The target was the methanogenesis regulatory histidine kinase FilI from Methanothrix harundinacea.

Target sequence: RDRLLSASAAASYSLLVNYDIDQIIIDVLQLLGEAVEADRAYIFENQTVDGEVLMSQRYEWTKGEVEPQINNPVLQSLPYHPDSSTFYEIISRGRPYVGLVKDLPESERAYLAPQGIVSILIVPIFVEDRLWGFIGFDDCHRERFWSNGEISVLQVAAGSIGGAFIR

Starting nanobody, numbered sequentially along its chain: DVQLVESGGGLVQPGGSLRLSCAASGFTFSRYAVGWFRQAPGKEREFIGAISTSGGSTYYAVSEKGRFTISRDNSKNTLYLQMNSLRPEDTAVYYCAASRLWTDYYDYDYWGQGTLVTVSS

Computed backbone of the complex, before any changes:
């Protein structure tokens, strides 16, 4: 969609020319979230503790009345459960994760459904061939199908975000 | 021995209708989203649409413009494509495919061998 392509280009440019990464990332999430008509857009960062990879939410944009999750402690140092998680298997290989929350395994539904999420898209962010984290988009109202065209553009945007974190 | 076997293809006149079936075996059908693709001679494979694991949601590519209906019957491990108002440009090999994910982004995990649909006078 032309609107999403324009938003991705603007986001990539902003990431190149600005050095206040915390504020520019929030602006980028708003641009992308509005372009795909999402209810939330967010970034998680990975950390490794005692050999275990954990994810923590670092940035969030929400549309209007949608309840923010940025201060939700359940979303800090959250394990991936790699032995039983389709999510980790997919994103660790550089692939986007997408689906309807009702169709997901119970382990993932348990923390997605209380956030009011109906449809989810996750695009991994790699930095120097390492899974740094991911950008995510929630639809809290619709059983939304995420098309190849949308995902492909968002993958380019995720690469630009990863580039900004390299410095 | 995962199998997806399409049937119901054939020759049909413009304006006609055809119903394709896809029989699945060797995997847990109800845990997969399933969809239809087609490939016309000399063209890239084209996504037609998909239906969620439970059958509660469907997605159709914009180009089909309401002429096609996707359904599934999990008790029979079968996916269907109802095609109406067929046109010569619908001539293609039609494939069913299964994926763990609700999207057209990925190569699907399992693919049928295809069934030929020819729309011609």
């Amino acid at each position: 969609r032309d609107r999403l392509l324009s938003a991705s280009a603007a986001a990539s440019y902003s990431l190149l020319v600005n050095y206040d990464i915390d504020q520019i990332i929030i602006d980028v999430l708003q641009l992308l979230g509005e372009a795909v008509e999402a209810d939330r857009a967010y970034i998680f960062e990975n950390q490794t503790v005692d050999g275990e990879v954990l994810m923590s939410q670092r940035y969030e944009w929400t549309k209007g009345e949608v309840e923010p999750q940025i201060n939700n402690p359940v979303l800090q140092s959250l394990p991936y459960h790699p032995d039983s998680s389709t999510f980790y298997e997919i994103i660790s290989r550089g692939r986007p994760y997408v689906g309807l929350v009702k169709d997901l395994p119970e382990s993932e539904r348990a923390y997605l459904a209380p956030q009011g999420i109906v449809s989810i898209l996750i695009v991994p962010i790699f930095v120097e061939d390492r899974l740094w984290g991911f950008i995510g988009f929630d639809d809290c109202h619709r059983e939304r199908f995420w098309s190849n065209g949308e995902i492909s553009v968002l993958q380019v945007a995720a690469g630009s975000i990863g580039g900004a974190f390299i410095r | 021995d995962v199998q997806l076997v399409e049937s119901g293809g054939g020759l049909v006149q413009p304006g006609g209708s055809l119903r394709l079936s896809c029989a699945a075996s060797g995997f847990t059908f109800s845990r997969y989203a399933v969809g239809w693709f087609r490939q016309a001679p000399g063209k890239e494979r084209e996504f037609i649409g998909a239906i969620s694991t439970s059958g509660g949601s469907t997605y159709y590519a914009v180009s089909e413009k309401g002429r096609f209906t996707i359904s599934r019957d999990n008790s029979k491990n079968t996916l269907y494509l109802q095609m109406n108002s067929l046109r010569p440009e619908d001539t293609a090999v039609y494939y069913c495919a299964a994926s763990r994910l609700w999207t057209d982004y990925y190569d699907y995990d399992y693919w049928g061998q295809g069934t030929l649909v020819t729309v011609s006078s």

Every structure and binding outcome below was computed, and none was measured.

## Mutant 1

Upon mutation of the starting nanobody with Thr53Arg, Trp102Tyr and Asp104Ser, the complex was predicted to form far less readily. In the binder's CDR2, Thr53 had hydrogen-bonded to target Asp103. In CDR3, Trp102 had rested against target Leu100 and Phe145, and Asp104 had met the same phenylalanine while bonding to the backbone of target Asn148.

The mutant could not be placed reliably on the target. Shrinking two contact residues while lengthening a third probably spoiled the fit, though no single mutation could be blamed. The starting design remained the current lead.

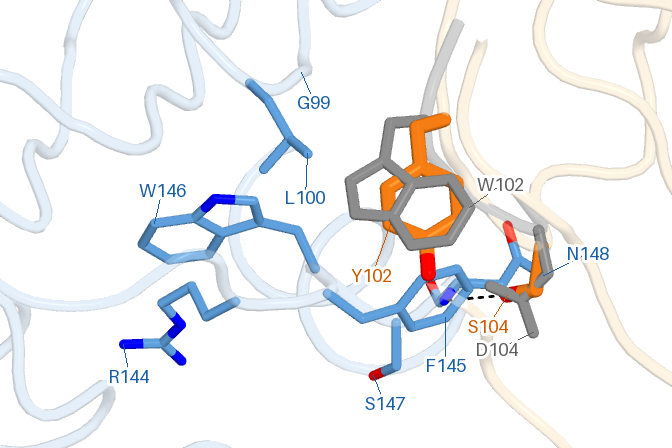
Trp102Tyr and Asp104Ser near target Leu100, Phe145 and Asn148, with old side chains gray, new ones orange and target residues blue. Dashes in these pictures mark polar contacts in a single prediction; a bond that most other predictions lack is treated as absent in the text.

## Mutant 2

When Val34Met, Val62Asp, Leu101Tyr and Asp107Glu were introduced into the current lead, predicted binding improved. Binder Leu101 had packed against target Ile90 and Val98, whereas the tyrosine only grazed Val98. Meanwhile, binder Tyr106 gained packing against that valine. The other mutated positions had no lasting target contact before or after, so the contacts did not clearly explain the gain. All four mutations were carried forward.

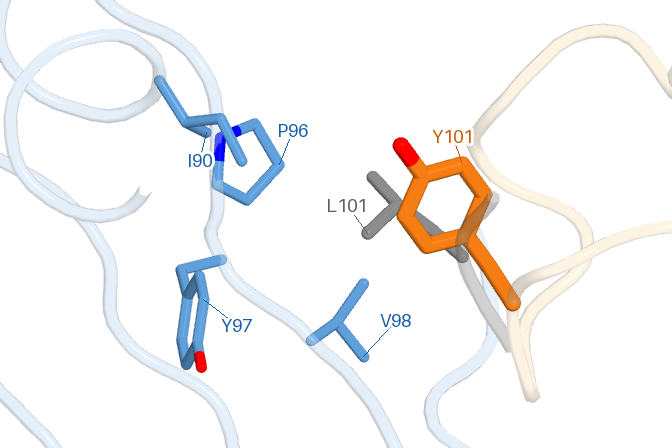
Leu101Tyr beside target Ile90, Pro96 and Val98.

## Mutant 3

The net result of Ala33His, Ser54Arg and Arg100Lys was essentially unchanged predicted binding. In CDR1, His33 formed a hydrogen bond to target Asp103 as binder Thr53 lost its own, and Arg54 gave up the serine's bond to target Lys102. Binder Lys100 only brushed target Asp103.

Packing also shifted along CDR3: Asp104 gained contact with target Ser147 and Asn148, while Tyr105 and Tyr106 lost packing against target Gln155 and Pro96, respectively. Gains and losses may have cancelled, and the current lead was kept.

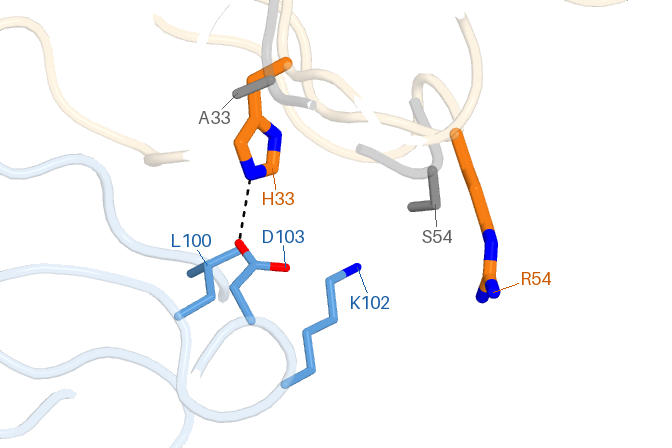
Ala33His and Ser54Arg with target Leu100, Lys102 and Asp103.

## Mutant 4

Compared with the current lead, the mutant carrying Arg31Lys and Arg100Lys was predicted to bind about equally well. Both swaps preserved a positive charge at positions that did not steadily engage the target, which may explain their mildness. Binder Tyr106 lost its packing against target Val98 at no evident cost. Neither mutation was retained.

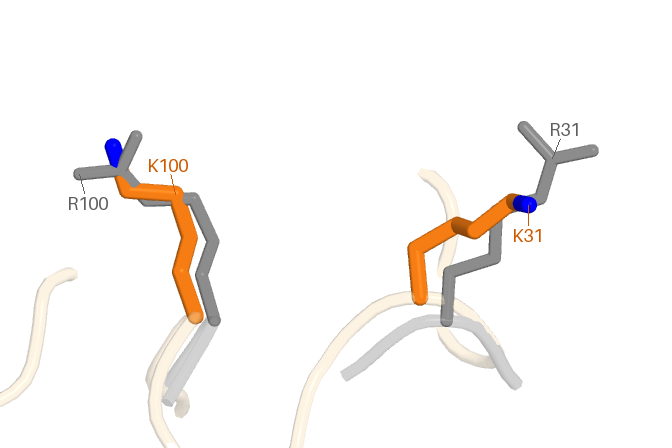
Arg31Lys and Arg100Lys, with no target residue near enough to draw.

## Mutant 5

With Ala33His, Ser99Val and Arg100Lys, the binder was predicted to hold the target less firmly. As in mutant 3, His33 replaced Thr53 as the partner of target Asp103, and the bond from position 54 to target Lys102 disappeared. Binder Asp104 gained packing against target Ser147, while Tyr106 lost it against target Pro96.

Neither serine nor valine at position 99 steadily touched the target. The branched valine might have altered the shape of CDR3, but it was not tested alone. The current lead stood.

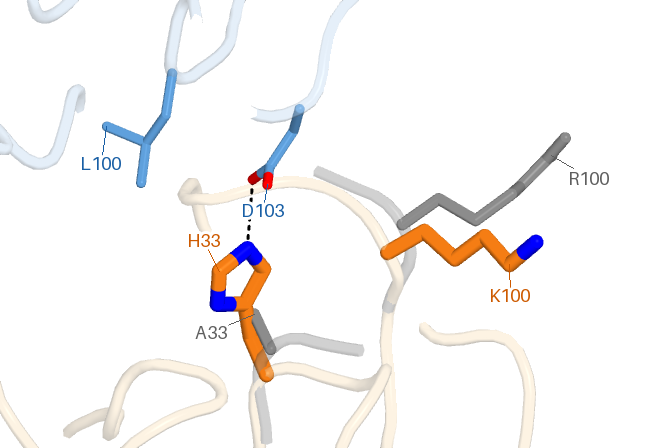
Ala33His and Arg100Lys alongside target Leu100 and Asp103.

## Mutant 6

The variant with Arg31Ser, Ala33His, Thr53Asp and Tyr106Trp was predicted to bind the target better. His33 again bonded to target Asp103, but this time position 53 took on a new role: its aspartate formed a salt bridge with target Lys102, which lost its bond to binder Ser54. Giving both charged target residues a partner plausibly outweighed placing Asp53 near the like charges of target Asp103 and Glu143.

Binder Trp106 lay against target Ile90, Arg95 and Val98 but lacked the tyrosine's packing and backbone bond with Pro96. Binder Tyr59 and Asp104 gained packing around target Ser147, Tyr105 lost it at target Gln155, and position 31 stayed out of contact. The four mutations entered the current lead together, their separate contributions unresolved.

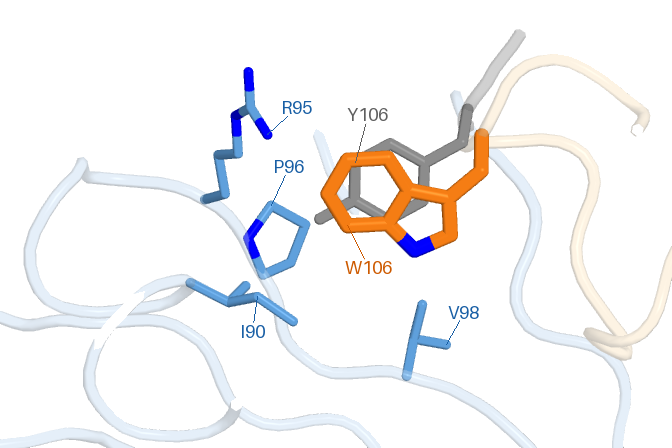
Tyr106Trp among target Ile90, Arg95, Pro96 and Val98.

## Mutant 7

Upon introduction of Ser31Asp and Trp106Tyr, the modelled complex formed more readily. The restored tyrosine no longer reached target Ile90, but it kept the packing against Arg95 and Val98 and hydrogen-bonded to the target backbone at Pro96 and Val98. Position 31 still made no steady contact. The smaller ring may have let the residue settle against exposed backbone groups, although a longer-range effect of Asp31 could not be excluded. Both mutations were kept.

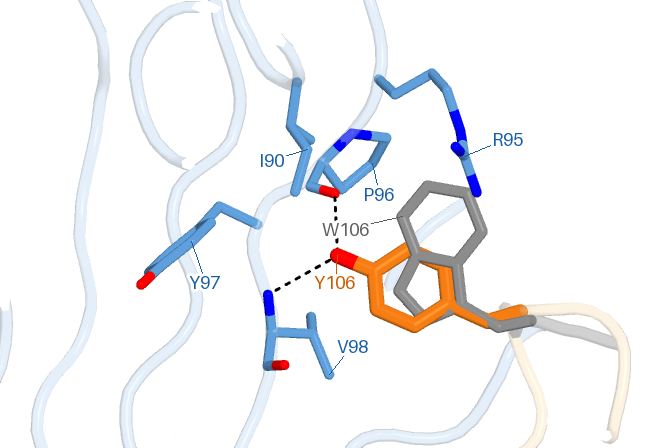
Trp106Tyr with target Ile90, Arg95, Pro96 and Val98.

## Mutant 8

When Asp31Arg, Asp53Thr and Arg100Tyr were placed in the current lead, computed binding weakened. Thr53 made only glancing contact with target Lys102, where the aspartate had formed a salt bridge. Tyr100 gained a hydrogen bond to the backbone of target Asp103, and Arg31 found no steady partner.

Elsewhere, binder Tyr105 gained packing, but Tyr59 and Trp102 lost some, and Tyr106 lost its bond to target Val98. The missing salt bridge was a likely contributor, though it was not isolated. The mutations were discarded.

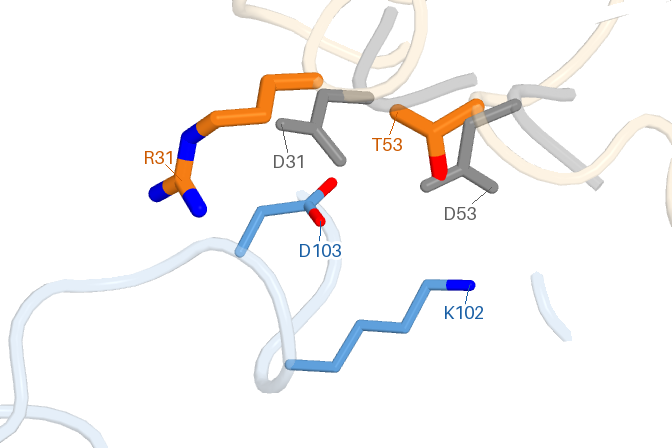
Asp53Thr and Asp31Arg, shown with target Lys102 and Asp103.

## Mutant 9

For Asp31Ser and Arg100Gln, the upshot was little change in predicted binding. Position 31 remained without a steady partner, and Gln100 skimmed target Asp103 just as the arginine had. Neither charge appeared essential, which also pointed to Tyr106 as the likelier source of the gain in mutant 7. The current lead was unchanged.

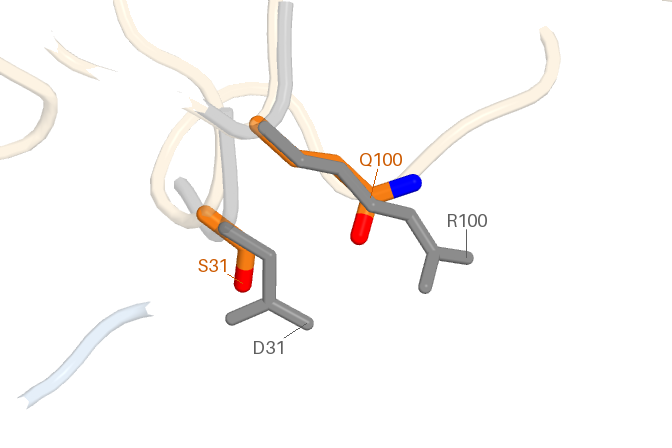
Arg100Gln and Asp31Ser, with no target residue within drawing range.

## Mutant 10

Against the current lead, the combination of Asp31Arg, Ser54Arg and Arg100Lys was predicted to bind slightly worse. Positions 31 and 54 had no stable target contact in either form, and Lys100 kept the arginine's faint touch on target Asp103. The binder became more positive, but direct contacts did not account for the small decline. The mutant was set aside.

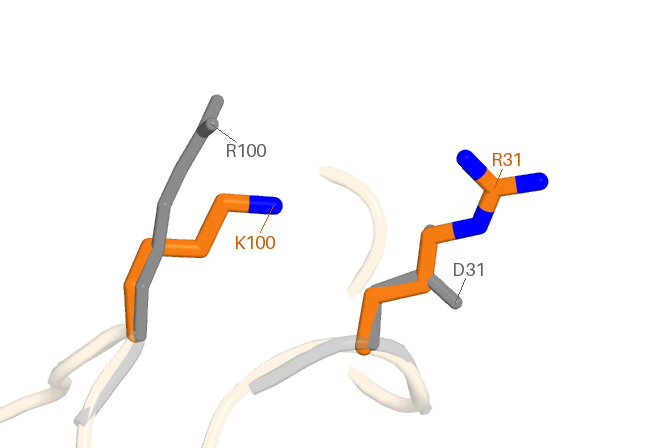
Arg100Lys and Asp31Arg, with no target residue close enough to appear.

## Mutant 11

With His33Gly alone, the binder was expected to hold the target far less firmly. His33 had hydrogen-bonded to target Asp103, and without it no dependable binding arrangement emerged.

Earlier leads had tolerated alanine here, but they had Thr53 to bond with that target aspartate. With Asp53 now placing a negative charge nearby, the histidine may have become much more important. Glycine's flexibility could also have unsettled CDR1. His33 stayed.

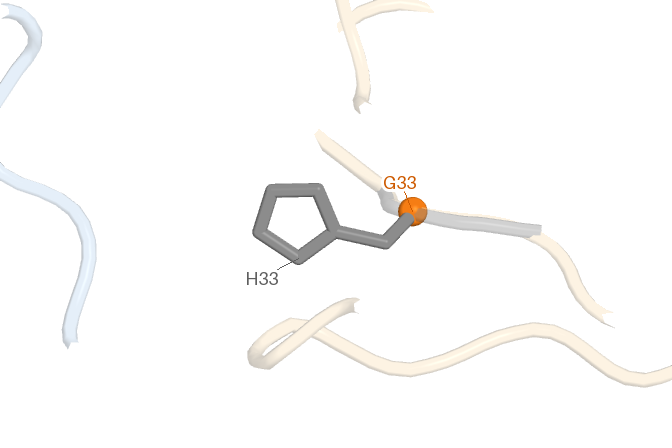
His33Gly, with the old binder laid onto the new pose and no target residue near enough to draw.

## Mutant 12

The Tyr101Leu variant was predicted to bind the target slightly better. Both side chains only grazed target Val98, so the benefit probably arose through small adjustments elsewhere in CDR3. Binder Tyr105 gained packing against target Gln155, as did Tyr106 against target Pro96. In exchange, Trp102 lost packing against target Glu143, and Tyr106 lost its backbone bond to target Val98.

The leucine was carried forward. This reversal suggested that Leu101Tyr had been a passenger in mutant 2, although the surrounding sequence had since changed.

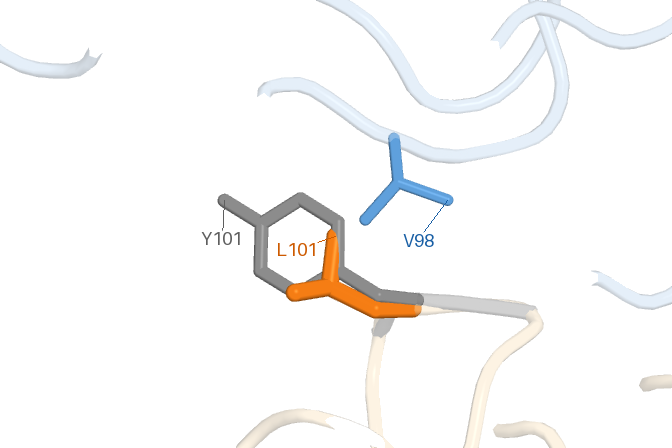
Tyr101Leu next to target Val98.

## Mutant 13

Upon addition of Asp31Ser, Arg100Lys and Leu101Tyr, the complex was predicted to form slightly less readily. Position 31 stayed clear of the target, while positions 100 and 101 kept their marginal contacts with target Asp103 and Val98. However, the CDR3 adjustments of mutant 12 were undone, including the packing of Tyr105 against target Gln155 and Tyr106 against target Pro96. That pattern implicated Tyr101, and the current lead was retained.

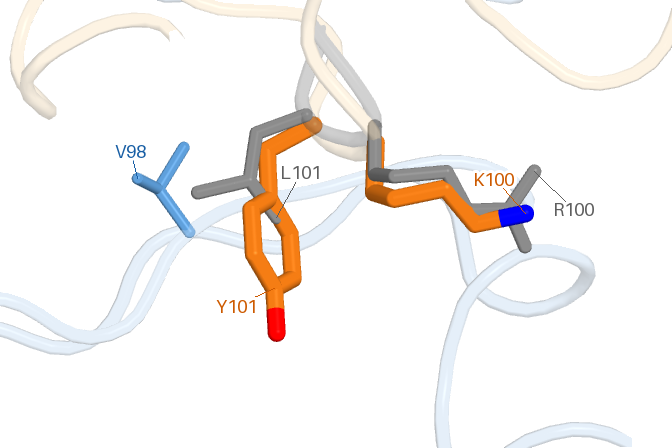
Leu101Tyr and Arg100Lys with target Val98.

## Mutant 14

When Tyr59Ile was introduced into the current lead, modelled binding was left essentially unchanged. In CDR2, Tyr59 had leaned on target Phe145 and Ser147, and isoleucine preserved only the phenylalanine contact. Binder Trp102 gained packing against target Glu143, while Asp104 lost it against target Asn148. A hydrophobic side chain thus seemed sufficient at position 59, even without a ring or hydroxyl. The mutation was not adopted.

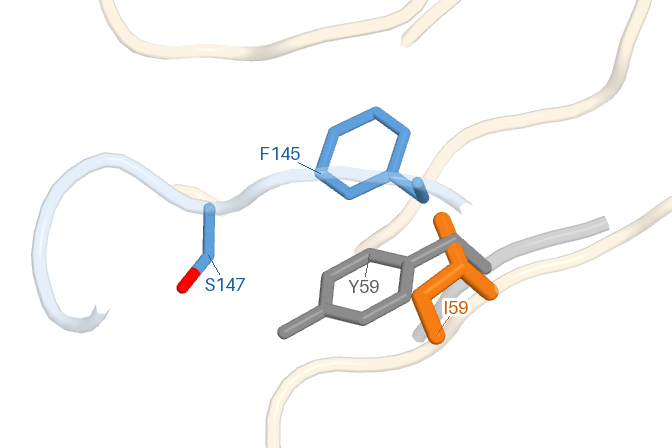
Tyr59Ile beside target Phe145 and Ser147.

## Mutant 15

The outcome of Trp102Leu and Tyr105Gln was far poorer predicted binding. Binder Trp102 had covered target Leu100 and Phe145 and bonded to the backbone of Glu143. Binder Tyr105 had nestled among target Pro96, Asn148, Ile151 and Gln155, hydrogen-bonding to the last.

The mutant had no trustworthy placement on the target. Leucine lacks tryptophan's broad face and side-chain donor, and glutamine offers hydrogen bonds without a ring, so either mutation or both could have been responsible. Both were dropped.

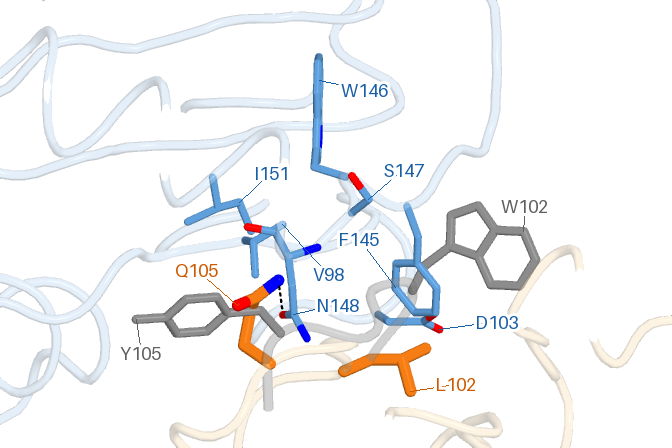
Tyr105Gln and Trp102Leu near target Val98, Phe145, Asn148 and Ile151.

## Mutant 16

Relative to the current lead, the mutant with Arg100Lys and Leu101Tyr was predicted to bind slightly worse. The mutated residues still only brushed target Asp103 and Val98, and CDR3 traded contacts as in mutant 13, with Tyr105 and Tyr106 losing packing against target Gln155 and Pro96. A similar decline without Asp31Ser supported a mild preference for leucine at position 101. Neither mutation was kept.

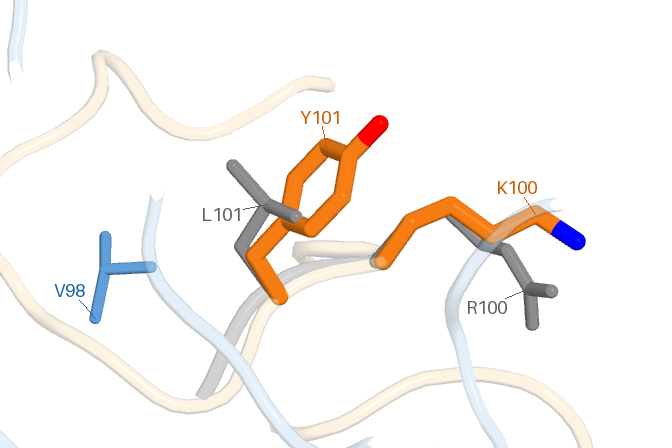
Leu101Tyr and Arg100Lys, drawn with target Val98.

## The final design and what FilI favored

Mutant 12 was the best design overall and was predicted to bind far better than the starting nanobody. It carried Arg31Asp, Ala33His, Val34Met, Thr53Asp, Val62Asp and Asp107Glu.

Final sequence: DVQLVESGGGLVQPGGSLRLSCAASGFTFSDYHMGWFRQAPGKEREFIGAISDSGGSTYYADSEKGRFTISRDNSKNTLYLQMNSLRPEDTAVYYCAASRLWTDYYEYDYWGQGTLVTVSS

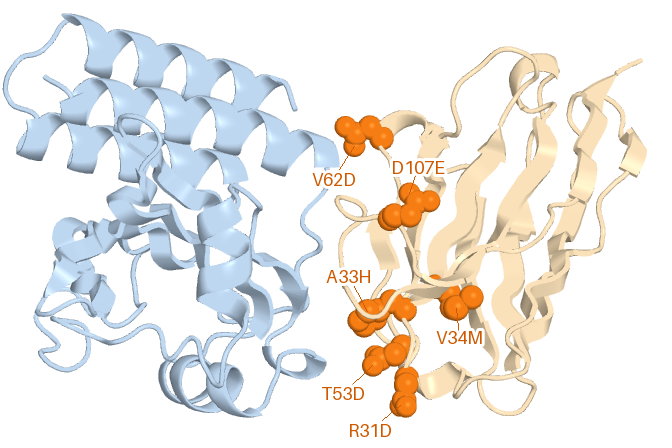
The whole final complex, with the target pale blue, the binder pale orange and side chains that differ from the start as orange spheres.

The predictions favored a CDR3 whose aromatic residues combined packing with hydrogen bonds: Trp102 against target Leu100 and Phe145, Tyr105 among target Pro96, Asn148, Ile151 and Gln155, and Tyr106 along target Arg95, Pro96 and Val98. Between them, the binder's small polar Thr103 and Asp104 bonded to the target backbone at Trp146 and Asn148. Binder Phe47 and Tyr59 added hydrophobic cover for target Phe145, with isoleucine serving about as well at position 59.

At the target's charged loops, the favored arrangement paired His33 with target Asp103, an acidic residue at position 53 with target Lys102, and Ser57 with target Glu143. Binder positions 31 and 100 appeared fairly tolerant, and leucine was slightly preferred to tyrosine at 101. The predictions argued most strongly against glycine at position 33 and against combinations that shrank Trp102 along with Asp104 or Tyr105.